# Side-chain replacements in a minibinder against a Chromatiaceae sulfate transporter

The target was a sulfate transporter from Chromatiaceae, or possibly one domain of it.

Target sequence: MKARLIATGQRDARVEGPLDFDTVGPLLAAGEALLRRPGALRIDLGGVSAANSAGLALLLEWMDIARSRRITLSYLHLPESLRRIAAFSNLEALLPVEEVR

Starting binder: PTLREMVEAKMDEILGGMKPEDARDFRPILDVHIDNVMVYVARHGLNTPEDHAQVVDKADDVGKMYAFLFLRARARAQ

Predicted structure:
């Protein structure tokens, strides 16, 4: 199984597929490439089919890259599984989750 | 074995998969992680064998996340 990061607009992208330690490597590189544009980037997580802590690692690494480059990063539709892992690890408040209607 | 010993065994497996210098430098992070897991267990009253199995799985998963982040940070420092 594989995961994808898909550009869906000028400042928008979407993640699809399962997030685990076998799938997140290419996503780190793909996200880093998108995080070279000035401005903001919103990443929709609604297509994540399954996630373990590798998914949380991915989100944290993308946040670190964005912060170092002064890019505004936000996440949409955080999966409940990742929210629970973040809560277990006491990291939930650090994730830049954007409110969704 | 105790819950702590079961969690420690999972963390030892993670360390065993690392280069000796990385394992040595990463160990203090895992020691903090183990302590935090035990606090979580006590706070939530998790005392059945089923609870312990779930805690061990979660702690292993999160321990692997910490190892991933640690090794990535070391690679970037090069």
């Amino acid at each position: 199984m594989k995961a994808r990061l898909i550009a869906t607009g000028q400042r928008d992208a979407r993640v699809e597929g399962p997030l685990d330690f076998d799938t997140v490597g290419p996503l780190l590189a793909a996200g880093e490439a998108l995080l070279r544009r000035p401005g903001a980037l919103r990443i929709d997580l609604g297509g994540v089919s399954a996630a373990n802590s590798a998914g949380l690692a991915l989100l944290l690494e993308w946040m670190d890259i964005a912060r170092s480059r002064r890019i505004t990063l936000s996440y949409l539709h955080l999966p409940e599984s990742l929210r629970r892992i973040a809560a277990f690890s006491n990291l939930e408040a650090l994730l830049p989750v954007e409110e969704v209607r | 074995p105790t819950l702590r010993e079961m969690v420690e065994a999972k963390m030892d497996e993670i360390l065993g998969g690392m280069k000796p210098e990385d394992a040595r430098d990463f160990r203090p992070i895992l020691d903090v992680h183990i302590d935090n897991v035990m606090v979580y267990v006590a706070r939530h009253g998790l005392n059945t064998p089923e609870d312990h199995a779930q805690v061990v799985d979660k702690a292993d998963d999160v321990g692997k996340m910490y190892a991933f982040l640690f090794l990535r940070a070391r690679a970037r420092a090069q």

All structures and binding effects described here came from computation, not measurement.

## M65Y

Here M65Y sharply lowered predicted binding. The methionine, on the binder's third helix, had rested against target S53, L56 and A57, and with tyrosine the binder could not be placed reliably. The rigid, polar-tipped ring probably did not fit a site that had accommodated a flexible chain. M65 was kept.

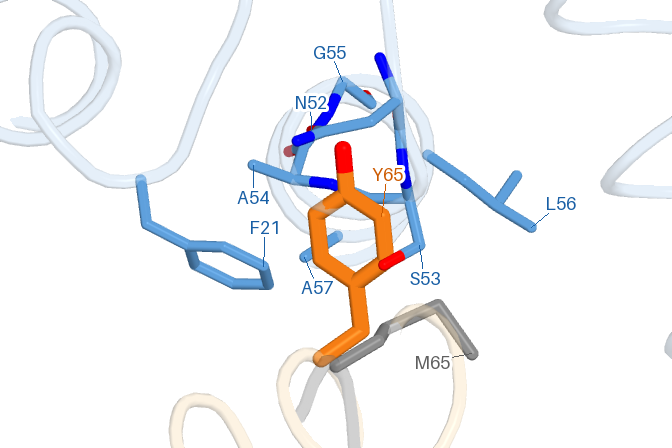
M65Y laid onto the earlier pose near target S53, L56 and A57, with the old side chain gray, the new one orange and target residues blue. These views use one predicted model apiece and draw its polar contacts as dashes; the text goes by what most predictions agree on, which may be fewer bonds.

## A59L and V62D

According to the prediction, the variant with A59L and V62D bound far worse than the best design so far. On the third helix, V62 had contacted target F88 and A59 had grazed it, but no dependable complex emerged afterwards. A charge beside the aromatic ring or crowding by leucine could have been responsible. Both replacements were dropped.

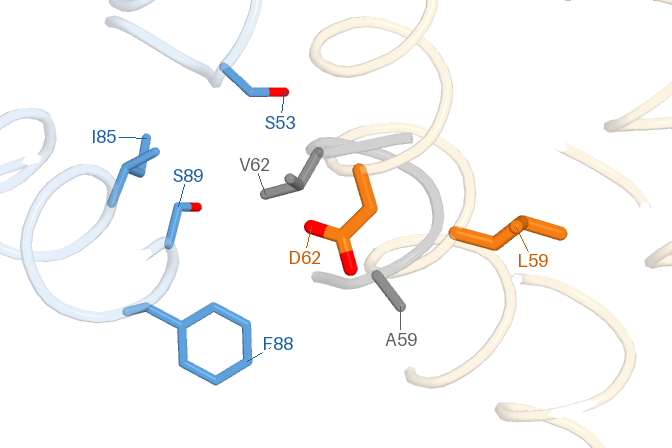
V62D and A59L with target S53, I85, F88 and S89.

## F26L

The computed verdict on F26L was improved binding. Neither side chain at this second-helix position made steady contact with the target, so the contacts did not explain the gain. Leucine may have suited the binder's own packing better. F26L was carried forward.

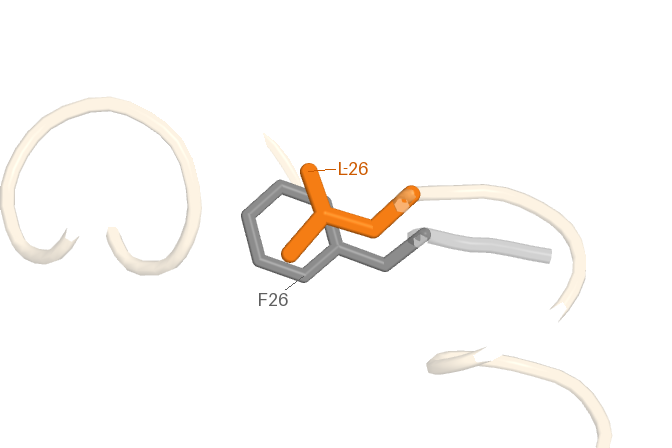
F26L, with no target residue close enough to draw.

## H33I and Y40W

H33I with Y40W was predicted to be a large impairment. On the second helix, Y40 had leaned on target F88 while H33 only brushed it. The variant had no trustworthy bound arrangement. Tryptophan may have been too bulky, though its effect could not be separated from the loss of histidine. Neither was kept.

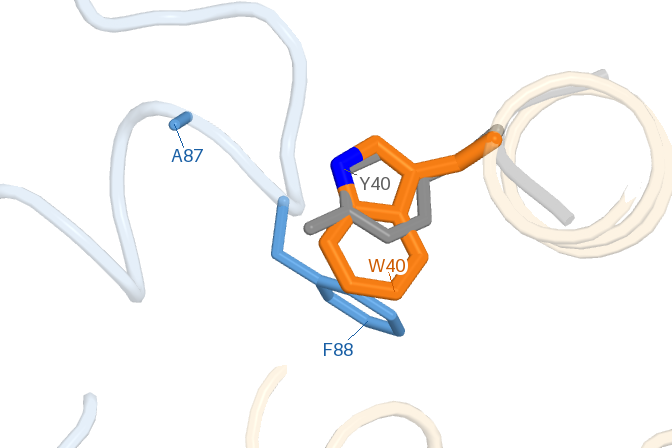
Y40W with target A87 and F88.

## R76Y

Swapped into the best design so far, R76Y severely impaired modelled binding. The arginine, near the end of the third helix, had formed a salt bridge with target E61. With tyrosine the binder's placement became uncertain, plausibly because a neutral ring could not replace that charge pairing. R76 stayed.

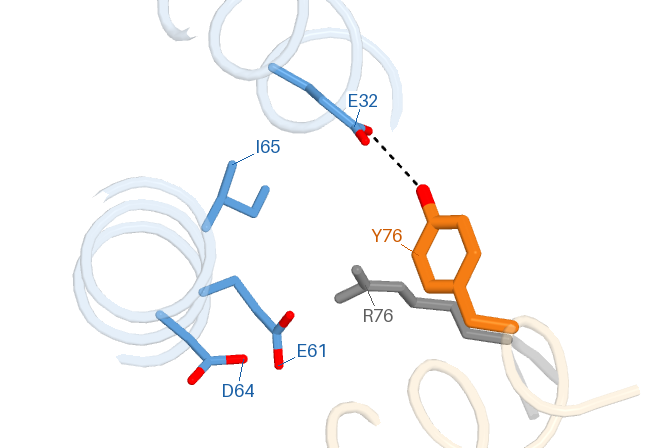
R76Y with target E32, E61, D64 and I65.

## K58Q

After K58Q, the binder was expected to bind tighter. Lysine and glutamine both lay against target F88 from the third helix, so no new contact accounted for the gain. Glutamine may have helped by removing a charge beside the ring while remaining polar. K58Q joined F26L.

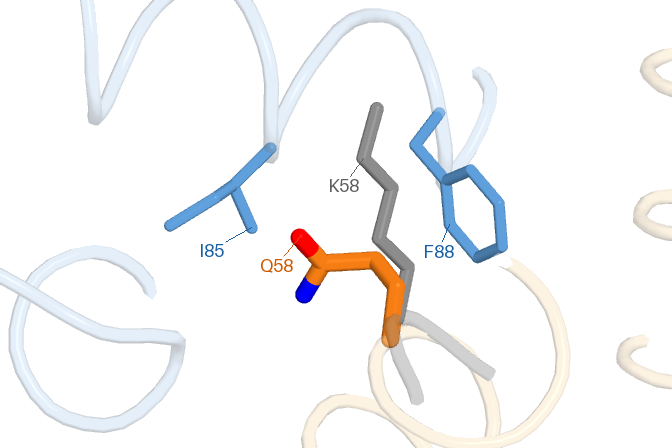
K58Q with target I85 and F88.

## Y40F and A67Q

Here Y40F and A67Q together raised predicted binding. Binder Y40 had contacted target F88, whereas phenylalanine reached both A87 and F88. Position 67, on the third helix, had no lasting target contact before or after. Losing the hydroxyl plausibly suited this nonpolar patch, but neither replacement was tested alone. Both were carried forward.

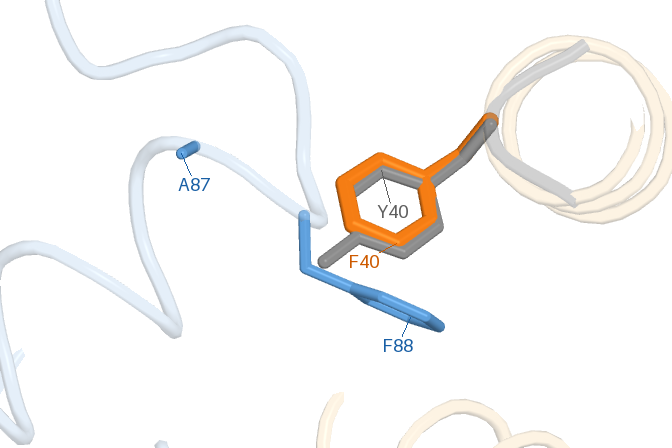
Y40F with target A87 and F88.

## D22N

According to the prediction, the D22N variant bound about as well as the best design so far. This second-helix position did not consistently touch the target as either aspartate or asparagine, and its charge seemed to matter little. D22 was retained.

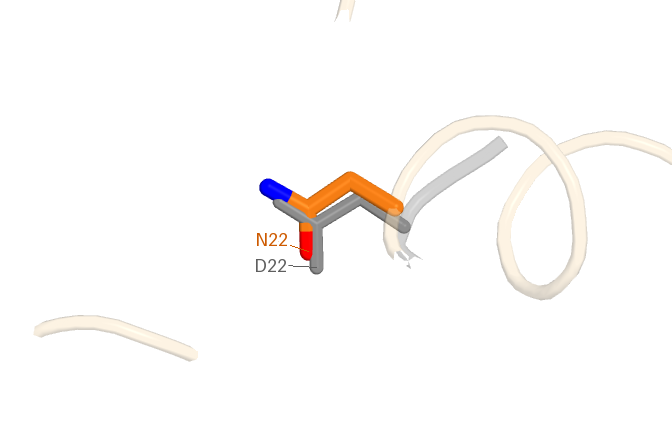
D22N, with no target residue near enough to show.

## M65L

The modelled verdict on M65L was greatly reduced binding. Binder M65 had by now been contacting target L60 as well as S53, L56 and A57, and leucine left no reliable complex. Since leucine is also hydrophobic, this result and M65Y together suggested that the site needed methionine's long, unbranched shape. M65 stayed.

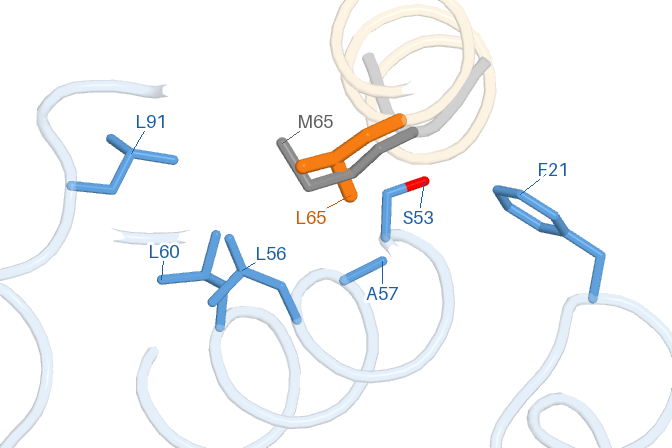
M65L with target S53, L56, A57 and L60.

## Y66T and R72N

Y66T with R72N came out as a severe predicted impairment. On the third helix, R72 had lain along target L28 and E61, forming a salt bridge with the latter, while Y66 had skimmed target S89 and L91. The variant could not be positioned with confidence. Short, neutral asparagine was a plausible cause, but losing the tyrosine ring may also have mattered. Both were discarded.

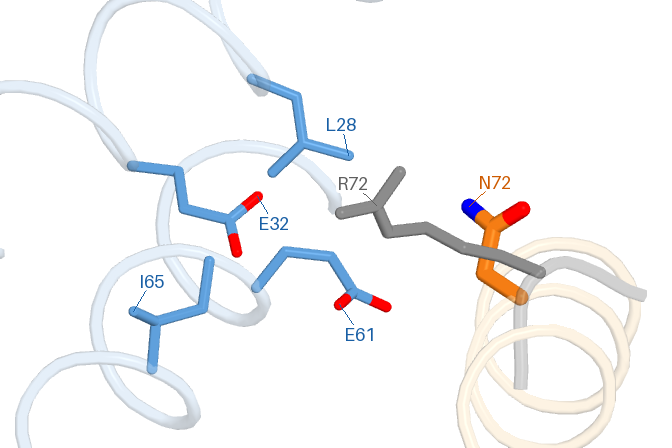
R72N with target L28, E32, E61 and I65.

## Q58F

Introduced into the best design so far, Q58F strongly impaired computed binding. The new ring still met target F88, and binder H33 gained contact there, but binder A59 lost target F88 and binder F68 lost target L28. The bulky replacement may have shifted how the third helix sat. Q58 was kept.

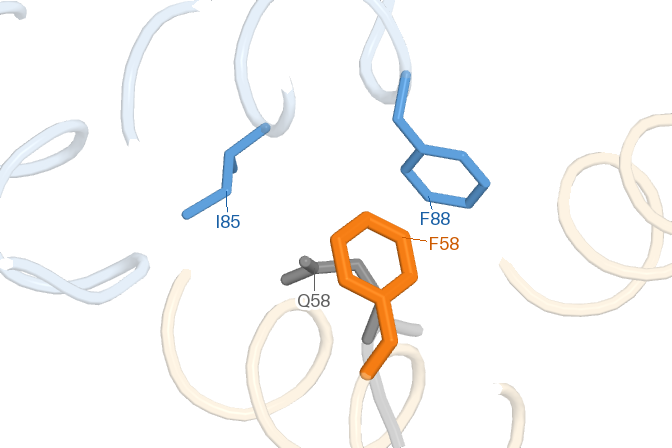
Q58F with target I85 and F88.

## F40Q

After F40Q, the binder was expected to bind much more loosely. Glutamine kept contact with target F88 but not A87, and binder A59 and V62 both came away from F88. An aromatic ring at position 40 apparently helped hold this hydrophobic cluster together in a way that a polar amide could not. F40 remained.

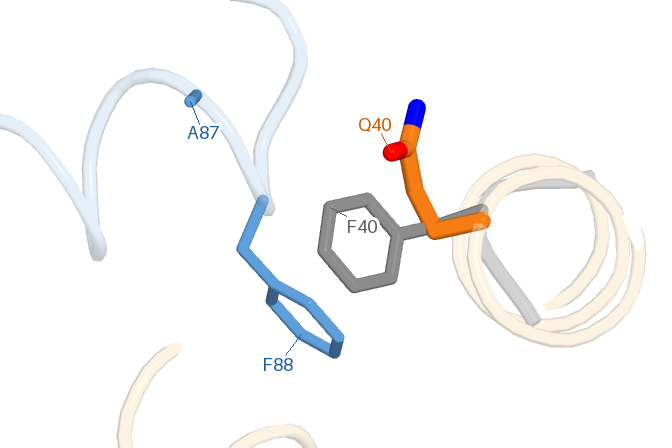
F40Q with target A87 and F88.

## V62F and F68V

Here V62F with F68V greatly lowered predicted binding. Binder V62 had touched target F88, and binder F68 had spanned target F21, L28 and A57. No convincing complex remained. The pair may have crowded one site and underfilled the other, with the share of each unknown. Neither was adopted.

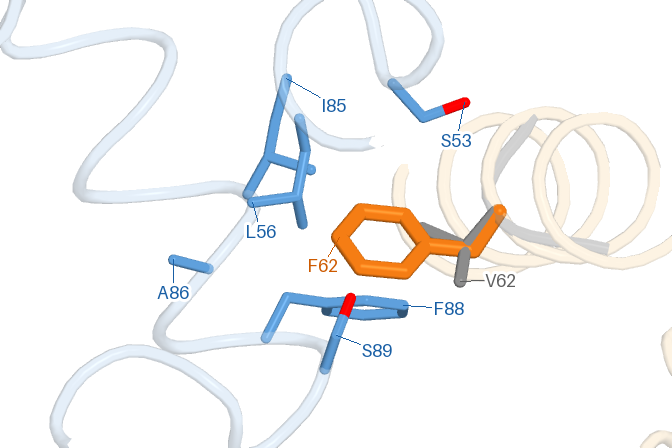
V62F laid onto the earlier pose near target S53, L56, I85, F88 and S89.

## D61Q

According to the prediction, the D61Q variant bound far worse than the best design so far. The third-helix aspartate had nestled against target S53, with hydrogen bonds involving both side-chain and backbone atoms. Glutamine kept only the bond from its own backbone, suggesting that the short carboxylate supplied the geometry for the rest. Binder L69 also lost target E61, and a new salt bridge from binder R72 to target E32 did not compensate. D61 stayed.

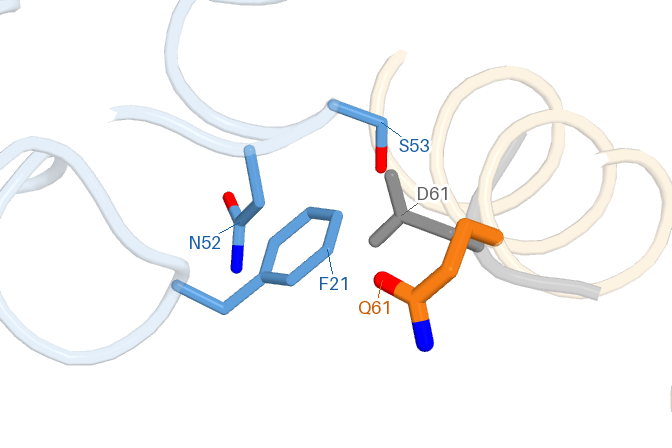
D61Q with target F21, N52 and S53.

## Q58L

The computed verdict on Q58L was reduced binding. Leucine still contacted target F88, and binder F68 even gained target V24, so the contacts left the loss unexplained. Together with the lysine and phenylalanine results, it suggested that binder position 58 preferred a neutral, polar side chain. Glutamine was retained.

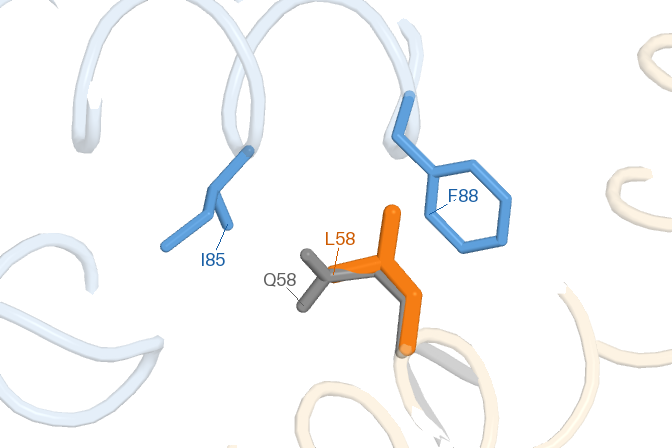
Q58L with target I85 and F88.

## F68L

F68L amounted to a large impairment in modelled binding. The binder's phenylalanine had bridged target F21, L28 and A57, whereas leucine reached only F21. The smaller side chain probably could not cover this broad hydrophobic surface. F68 was kept.

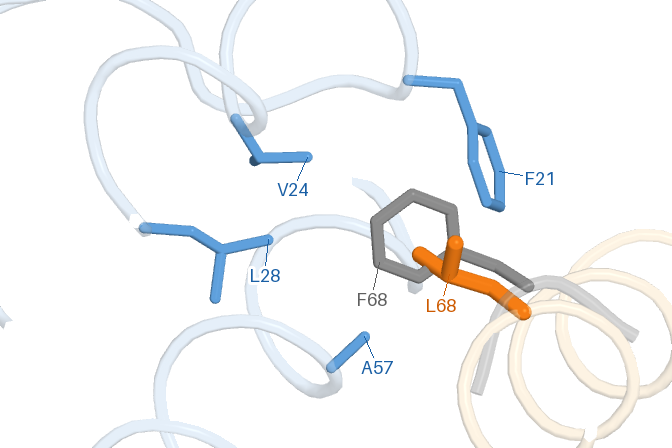
F68L with target F21, V24, L28 and A57.

## H33V

Swapped into the best design so far, H33V impaired predicted binding. The histidine had made only glancing contact with target F88, and valine made no steady contact. So small a change explained little, though valine, branched near the backbone like the isoleucine tried earlier, may have suited the second helix poorly. H33 remained.

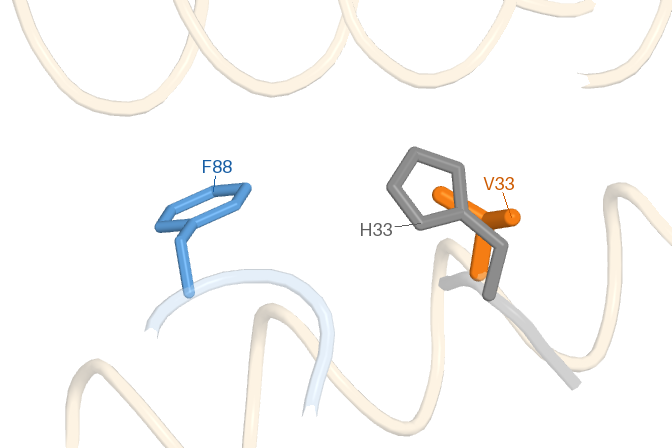
H33V with target F88.

## A59H

After A59H, the binder was expected to bind far more loosely. Alanine had sat against target F88, but histidine only grazed it, while binder H33 gained contact with the ring. The larger side chain probably disturbed a close fit, consistent with the earlier variant containing A59L. A59 was kept.

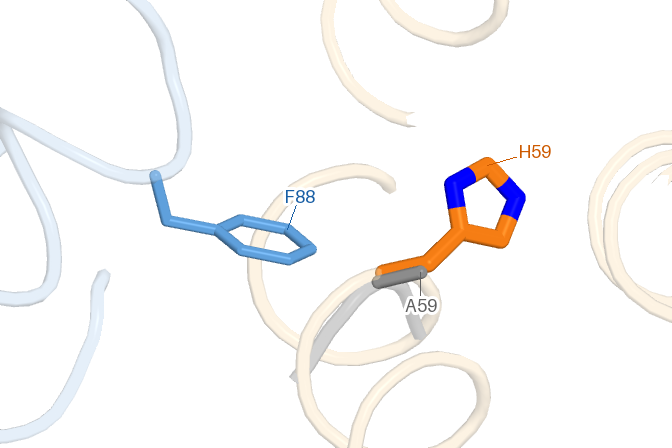
A59H with target F88.

## The design with F26L, Y40F, K58Q and A67Q

The best design overall carried these four replacements. It was predicted to bind far better than the starting binder, with a confidently modelled interface.

Final binder: PTLREMVEAKMDEILGGMKPEDARDLRPILDVHIDNVMVFVARHGLNTPEDHAQVVDQADDVGKMYQFLFLRARARAQ

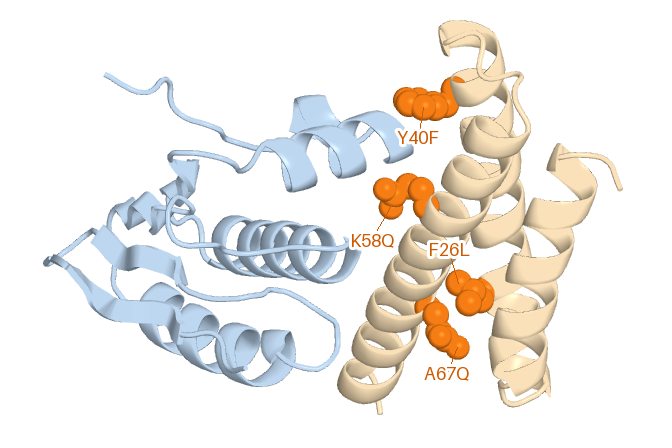
The whole final complex, with the target pale blue, the binder pale orange and side chains that differ from the start as orange spheres.

## What this target wants from a binder

The predictions favored a close-fitting cradle around target F88, built from binder V37, F40, Q58, A59 and V62. Phenylalanine suited position 40, where it also reached target A87. Neutral, polar glutamine did best at 58, and small alanine at 59. V62 was replaced only in pairs, both unfavorable, and V37 was never varied.

Along the binder's third helix, they favored aspartate at 61 for hydrogen bonds to target S53, flexible methionine at 65 against target L56, A57 and L60, and a broad aromatic ring at 68 across target F21, L28 and A57. Arginines at 72 and 76 paired with target E61, though only R76 was tested alone. Binder K64, against target F21, and L69, against target A57 and E61, completed the interface but went untested.

The predictions argued against adding bulk around target F88, placing a polar amide at binder position 40 or a hydrophobic side chain at 58, reshaping M65, shrinking F68, and giving up D61 or the salt bridges. Binder positions with little or no target contact also counted, with leucine favored over phenylalanine at 26 and histidine over valine at 33.